Substitutions in a nanobody against a bacterial tetrapyrrole methylase domain-containing protein

Target, a bacterial tetrapyrrole methylase domain-containing protein: MTKMSSLTVVGSGIRFMSHLTIEAKAVIEAADKILYLVNDPAMRAWLLARHPEAESLEKAYYDYPKRASAYQAMTRTILQALECGRHICVVLEGHPGVFARPALEAVIQARLAGHTAVMLPGISADAYLFSELQIDPGSAGCQSYEATDFLIHRRAFDGCSHLLLWQVSMIGILTRHDAHDHRRGTQLLVERLGEVYPDSHAVTLFEGSQYPHIASRIEKCPLKNLANAGISGMTTLYIPPARKPPTDMRMLQQLGIMEVHAKTDV

Starting nanobody, numbered sequentially along the chain: QVQLVETGGGLVQPGGSLRLSCTASGFKVSKYFMTWYRQAPGKQRELVAVIVPGGGVTNYTDSVRGRFTISRDNTKNMVYLQMNSLKPEDTAVYYCNVLFSDSWGQGTQVTVSS

Computed backbone of the complex, before any changes:
């Protein structure tokens, strides 16, 4: 019986090698073919030294200016690699399932075609952010949105939780290669956030460092100044809670939490 | 004792070329990922070029790909950065390092100005 192909999608994380899991490294080393989309030159060099035939998926961005078309081309390239009965590993930056539709679609389609297909987790910008900013996302709850989606769907959020906004440099941008000024999109974001937060509310621009001994960017500014701040493709925006949530005293009573315990961190 | 000394920087006009040199002592450059970083005023250091241990595989940040070439001479224990088609955006202090090292040399200033 001829074996079907297998697809394993892994994340390289953000910090070179430090964020590569032992499991992901083992899959990379055992793969017959590597396909990758990473912007870190050190990770690309490491992959190519181990797999001289490794193929970058970035060509799709040059062939298809619209992101949706580029994503479809990436998925087709992955599925074409599976046709030859091989163990295929796809390496994506960060966590491969976070804002990475081509890999999710490729896993679905590979399974429908009868192949073994799995996605392994990776370290994304939020995990890195929580460590560097010393934030427990469970302490007040955490909401996370891609910035364009946040605006165009008017996503509900509250001022009592941690809020993460991703891809803030790309608000309203449908193509990868266009020169653009992020200030207009950022200004619209400030206006939306201003419905809940005061103008002076401190927000953090976070860019996780890709290399040891290079510090991450951790820059606080007032919300009102965000439109003029330096924002890059690596920027994740963190907005801390402005208020504490109200306590539902009936719920405390129903759960049997004593009055003294009602002031503890529940 | 590990030391890295960068030389070859200077003032050059846009479109010009420079070759940076890195003299290494206390270790063999062939055994490590060797890198060039640059730091522009007010910005963080960024990796621009890397060469793998034992081989000739190289890679570059997108902004310099096709213009810069990293190489090494294992006999002289040196690493080079050939910089062609220089742009004002390439103005920075350039540092050579081993990829995982926290020890930095003085760097060499490259200024691209008309």
């Amino acid at each position: 019986m001829t074996k079907m192909s297998s697809l394993t999608v892994v994340g390289s994380g953000i910090r070179f090698m430090s964020h590569l899991t032992i499991e992901a490294k083992a899959v990379i080393e055992a793969a017959d073919k590597i396909l990758y989309l990473v912007n870190d030159p050190a990770m690309r060099a490491w992959l190519l030294a181990r797999h001289p035939e490794a193929e970058s998926l970035e060509k799709a961005y040059y062939d298809y200016p619209k992101r949706a078309s580029a994503y479809q081309a990436m998925t087709r390239t992955i599925l074409q690699a599976l046709e030859c009965g091989r163990h295929i590993c796809v390496v994506l930056e960060g966590h491969p399932g976070v804002f990475a539709r081509p890999a999710l679609e490729a896993v679905i389609q590979a399974r429908l075609a009868g192949h073994t297909a799995v996605m392994l987790p990776g370290i994304s910008a939020d995990a890195y952010l929580f460590s560097e900013l010393q934030i427990d996302p469970g302490s007040a709850g955490c909401q996370s949105y891609e910035a364009t989606d946040f605006l165009i769907h008017r996503r509900a959020f509250d001022g009592c939780s941690h809020l993460l906004l991703w891809q803030v440099s790309m608000i309203g941008i449908l193509t990868r290669h266009d020169a653009h000024d992020h200030r207009r999109g950022t200004q619209l974001l400030v206006e939306r956030l201003g419905e809940v937060y005061p103008d002076s509310h401190a927000v953090t621009l976070f860019e996780g460092s890709q290399y040891p001994h290079i510090a991450s960017r951790i820059e606080k500014c007032p919300l009102k100044n965000l439109a003029n701040a330096g924002i890059s493709g690596m920027t994740t925006l963190y907005i801390p809670p402005a208020r504490k949530p109200p306590t539902d005293m009936r719920m405390l009573q129903q759960l049997g939490i004593m009055e003294v315990h009602a002031k503890t961190d529940v | 004792q590990v030391q890295l000394v960068e030389t070859g920087g200077g003032l050059v006009q846009p479109g010009g070329s420079l070759r940076l040199s890195c003299t290494a002592s206390g270790f063999k450059v062939s055994k490590y990922f060797m890198t060039w970083y640059r730091q522009a005023p007010g910005k963080q250091r960024e990796l621009v070029a890397v060469i793998v241990p034992g081989g000739g595989v190289t890679n570059y940040t997108d902004s310099v790909r096709g213009r810069f070439t990293i190489s090494r001479d294992n006999t002289k224990n040196m690493v080079y950065l050939q910089m062609n088609s220089l742009k004002p955006e390439d103005t920075a202090v350039y540092y050579c390092n081993v990829l995982f090292s926290d020890s930095w040399g003085q760097g060499t200033q490259v200024t691209v100005s008309s």

All structures and binding effects described here are predicted by computation, not measured.

1. Is predicted binding to the target enhanced by L99T with F100L in the nanobody's CDR3? Result: No, it is greatly diminished. In the parent sequence, L99 rests against target F16 and Y211, and F100 against target F16, M17 and P212. The mutant cannot be placed reliably on the target. A short, polar threonine may be a poor partner for two aromatic rings, but the two substitutions cannot be judged separately.

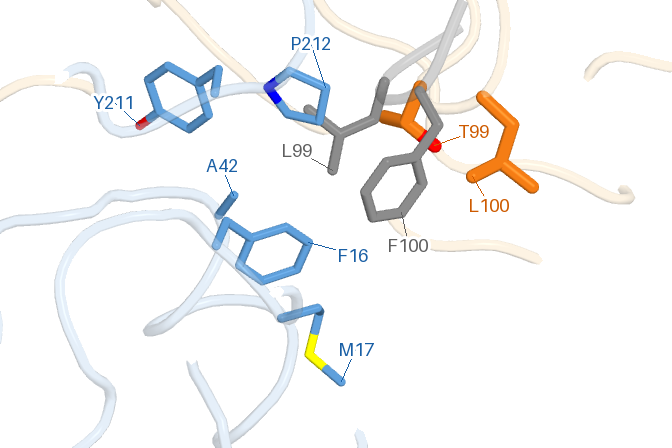
L99T and F100L are overlaid on the parent pose, with old side chains gray, new ones orange, and target F16, M17, A42, Y211 and P212 blue. In every panel, a dashed line is a polar contact in that particular model; a bond that most other predictions lack is treated as absent in the text.

2. Is the V50I, D102L mutant predicted to bind less well than the parent sequence? Result: Yes, far less well. In CDR2, V50 contacts target P41, whereas I50 meets target F16 and Y211 in a shifted pose. CDR3 position 102 only grazes target H213 either way. The binder gains contacts with target M17 and P212, but its L47, V52 and V57 lose target P41, A49 and L48, respectively. Loosening the hold on that helix probably outweighs the gains.

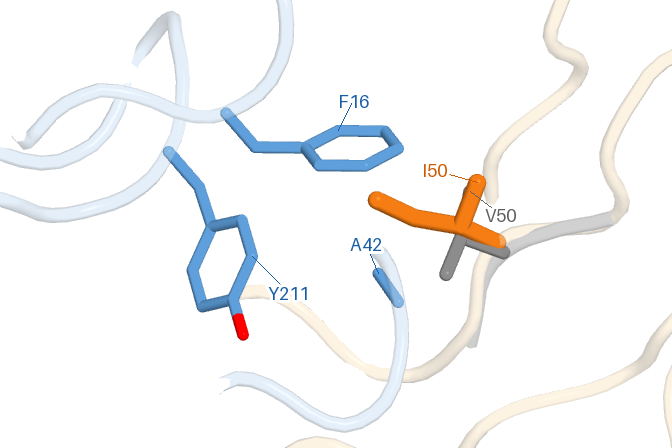
V50I is shown near target F16, A42 and Y211, with the parent overlaid on the mutant's pose.

3. Claim: the N59F, D102Q mutant is a better predicted binder than the parent sequence. Agree or disagree? Result: Disagree; it is predicted to bind much worse. Framework residue N59 lies against target P41, R44 and A45 and hydrogen-bonds to that arginine, while binder D102 hardly engages the target. No dependable pose emerges for the mutant. Phenylalanine is bulkier and cannot replace the hydrogen bond, a plausible cause, although D102Q may contribute.

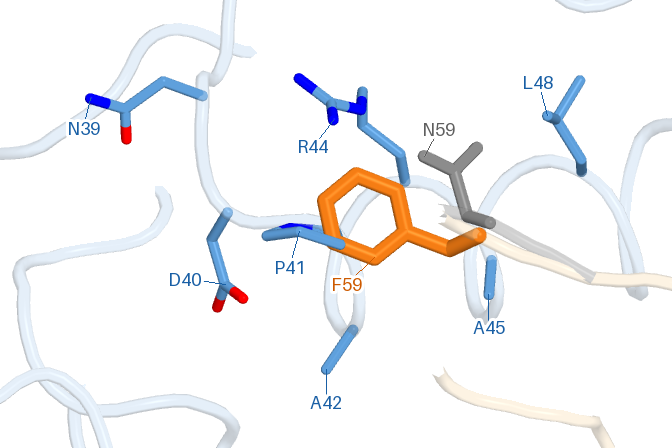
N59F is overlaid on the parent pose near target P41, R44, A45 and their neighbors.

4. Is the nanobody expected to be a worse binder after S101N? Result: Yes, much worse in the prediction. S101 in CDR3 only brushes target H213, yet the mutant has no well-defined bound arrangement. So faint a contact does not explain the loss; perhaps the loop accommodates a larger side chain poorly.

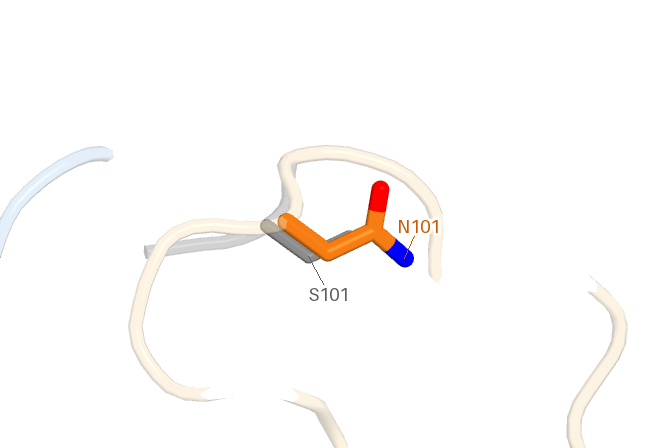
S101N is overlaid on the parent pose, with no target residue close enough to draw.

5. Does F33G enhance modelled binding to the target? Result: No, it sharply diminishes it. F33 in CDR1 sits against target F16 and W46, and with glycine there the model finds no convincing placement. Removing the ring probably empties an aromatic cluster and may also make the backbone more flexible.

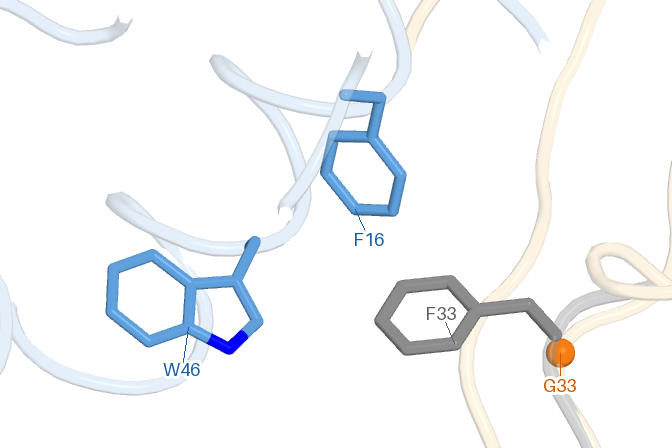
F33G is overlaid on the parent pose beside target F16 and W46.

6. Is the N59W mutant computed to bind less well than the parent sequence? Result: Yes, far less well. Binder N59 fits against target P41, R44 and A45, whereas the tryptophan mutant cannot be positioned with confidence. Here the change at position 59 stands alone. The large indole likely crowds the helix, and it cannot accept a hydrogen bond from target R44 as asparagine can.

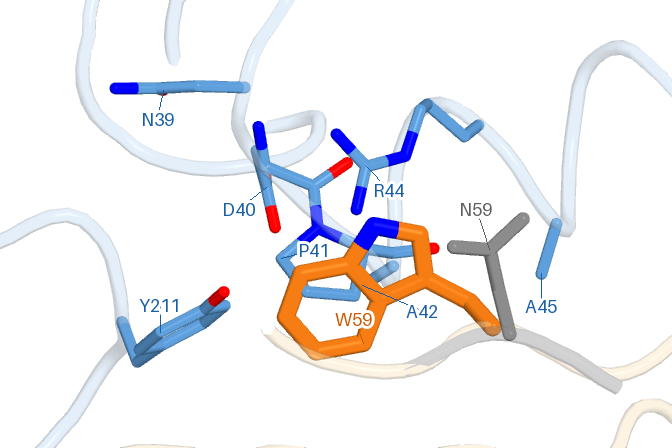
N59W is overlaid on the parent pose among target residues including P41, R44, A45 and Y211.

7. Claim: G55T with S101G gives a better predicted binder than the parent sequence. Agree or disagree? Result: Agree, it is predicted to bind better. In CDR2, G55 has no lasting contact, while T55 just reaches target A49. Binder position 101 grazes target H213 before and after. These contacts explain little. Glycine may let CDR3 bend more comfortably, but neither substitution can take the credit alone. Both enter the parent sequence.

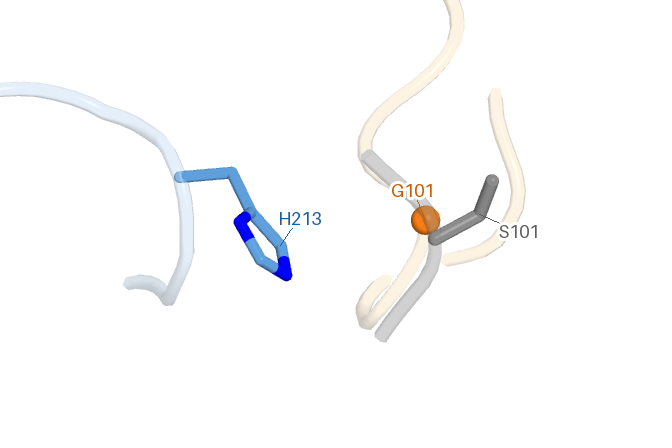
S101G is shown beside target H213.

8. Is the nanobody a worse predicted binder after V57A than the parent sequence is? Result: Yes, much worse. V57 in CDR2 covers target L48 and A49, and the alanine mutant yields no trustworthy pose. A lone methyl group is presumably too short to cover this nonpolar patch of the helix.

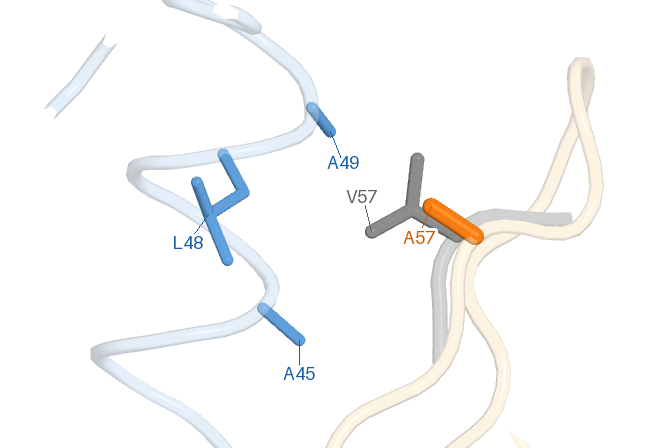
V57A is overlaid on the parent pose near target A45, L48 and A49.

9. Is predicted binding enhanced by F100E? Result: Yes, it is enhanced. Binder F100 lies against target F16, M17 and P212 and has a backbone hydrogen bond to target H213. E100 merely skims target P212 and H213, so the contacts do not account for the gain. One possibility is that this loop position prefers a polar side chain that can face water. F100E joins the parent sequence.

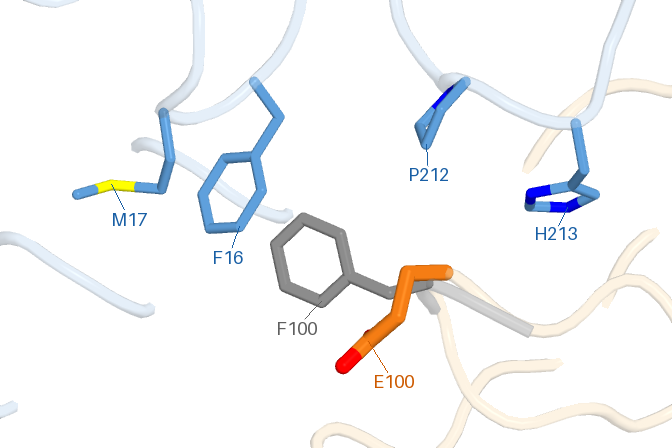
F100E is shown with target F16, M17, P212 and H213.

10. Is the G101L mutant expected to bind less well than the parent sequence? Result: Yes, less well. Either residue makes only glancing contact with target H213. Elsewhere, binder L99 gains target P212, binder W104 gains target I214, and the backbone of binder D102 hydrogen-bonds to target H213. However, binder Q44 loses its hydrogen bond to the target A215 backbone, binder N59 its packing against target R44, and binder R65 its salt bridge to target E58. Bulk at position 101 seems to favor contacts around CDR3 at the expense of other framework anchors.

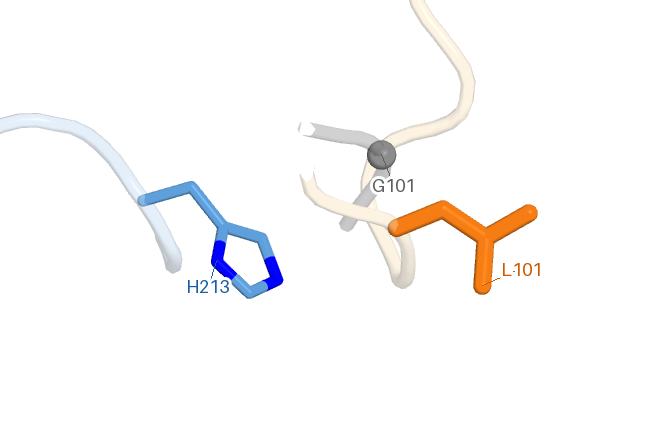
G101L is shown beside target H213.

11. Claim: the N59K mutant is a better modelled binder than the parent sequence. Agree or disagree? Result: Disagree; it is modelled to bind far worse. Binder N59 hydrogen-bonds to target R44, and with lysine no reliable complex emerges. Placing a positive charge beside arginine may hurt. Since uncharged phenylalanine and tryptophan mutants also fare badly, the shared problem is more likely the loss of a compact hydrogen-bond acceptor.

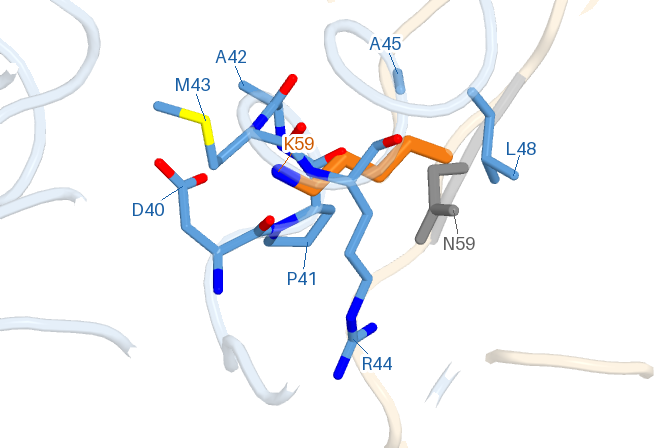
N59K is overlaid on the parent pose near target D40, P41, R44, A45 and their neighbors.

12. Is the nanobody predicted to be a worse binder after G54N? Result: No, predicted binding is about the same. Neither residue at this CDR2 position keeps a contact with the target, so the added amide apparently has nothing to gain or disturb. The parent sequence retains G54.

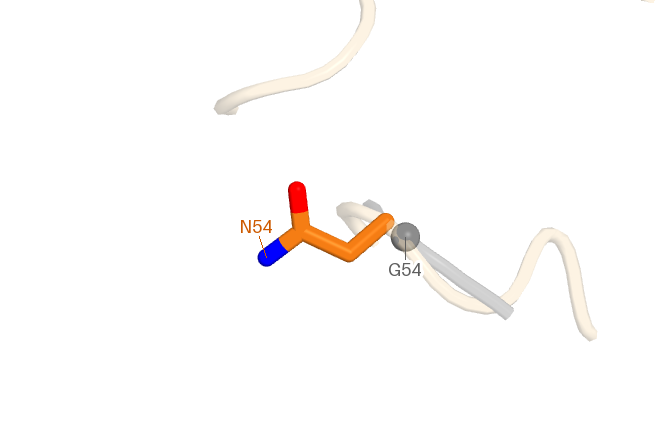
G54N is shown with no target residue close enough to draw.

13. Is computed binding enhanced by F33Y with L99F? Result: No, it is greatly diminished. Binder F33 nestles against target F16 and W46, but Y33 only brushes target W46 and R50. Binder F99 keeps leucine's contacts with target F16 and Y211 and adds target A42 and P212, while losing a backbone hydrogen bond to target H213. The new hydroxyl, the larger residue at 99, or both may upset the fit around target F16.

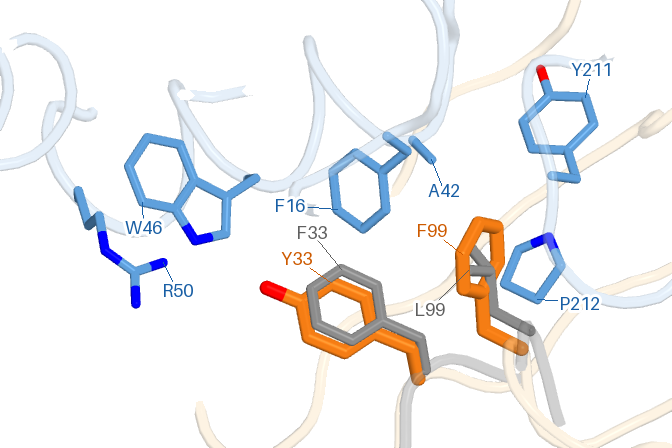
F33Y and L99F are shown with target F16, A42, W46, R50, Y211 and P212.

14. Is the E100T mutant predicted to bind less well than the parent sequence? Result: No, about as well. Binder E100 lightly touches target P212 and H213, while T100 makes a backbone hydrogen bond to that histidine. The tie suggests that negative charge is unnecessary here and that a neutral polar residue can serve. The parent sequence keeps E100.

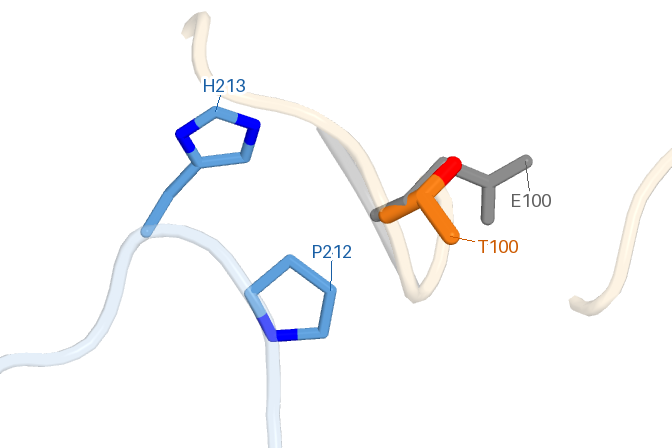
E100T is shown beside target P212 and H213.

15. Claim: the V52N mutant is a better predicted binder than the parent sequence. Agree or disagree? Result: Disagree; it is expected to bind much worse. V52 in CDR2 spans target A45 and A49, one helical turn apart, whereas N52 retains only the first. Alanine methyl groups offer an amide no hydrogen-bond partner, so this spot probably needs a nonpolar side chain.

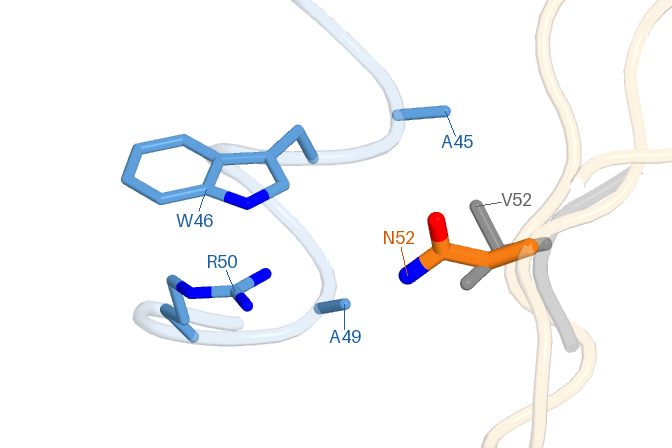
V52N is shown with target A45, W46, A49 and R50.

16. Is the nanobody a worse modelled binder after E100I than the parent sequence is? Result: Yes, it is modelled to bind worse. Where binder E100 makes only slight contact, I100 presses against target P212 and forms a backbone hydrogen bond to target H213. Meanwhile, binder R65 loses its salt bridge to target E58. With phenylalanine and isoleucine both trailing glutamate, and threonine matching it, polarity seems to matter more here than added contact. E100 stays.

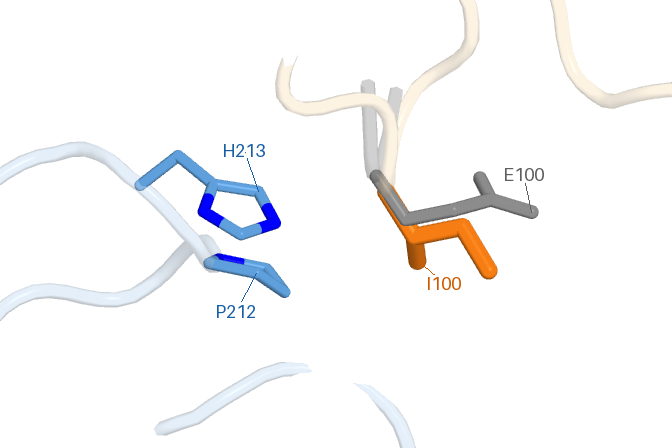
E100I is shown beside target P212 and H213.

The best design is mutant 9, which carries G55T, F100E and S101G. It has a confidently modelled interface and is predicted to bind far better than the starting nanobody.

Final sequence: QVQLVETGGGLVQPGGSLRLSCTASGFKVSKYFMTWYRQAPGKQRELVAVIVPGTGVTNYTDSVRGRFTISRDNTKNMVYLQMNSLKPEDTAVYYCNVLEGDSWGQGTQVTVSS

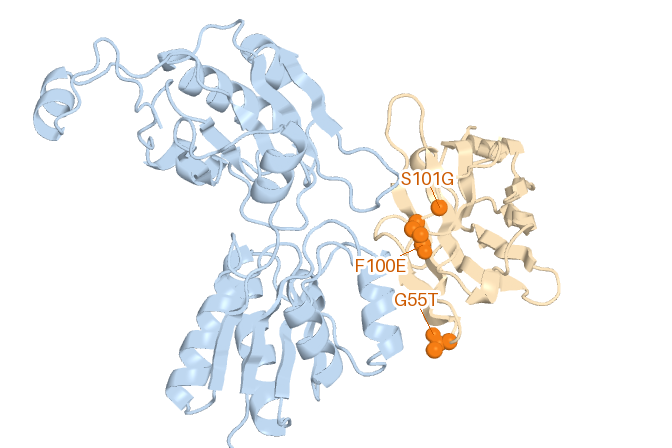
The whole final complex is shown with the target pale blue, the binder pale orange, and side chains that differ from the start as orange spheres.

What, then, does this target want from a binder? The predictions favor nonpolar cover for the target helix from P41 to A49, supplied by binder L47, V50, V52 and V57, together with a compact N59 that hydrogen-bonds to target R44. They also favor keeping binder F33 against target F16 and W46, and binder L99 against target F16 and Y211, although positions 50 and 99 are changed only in double mutants. Untested framework residues complete the modelled interface: binder Y37, Q44 and W104 hold the target loop from H213 to A215, while binder D62 and R65 form salt bridges with target R44 and E58, respectively.

In CDR3, the predictions favor a polar residue at 100, either glutamate or threonine, and a small one at 101, with glycine doing best in the company of T55 in CDR2. They argue against removing the ring at binder position 33, making 52 polar, shortening 57, placing a large or positive side chain at 59, making 100 hydrophobic, or enlarging 101. Extra contacts alone are no guarantee of better predicted binding, especially when existing ones are given up to make them.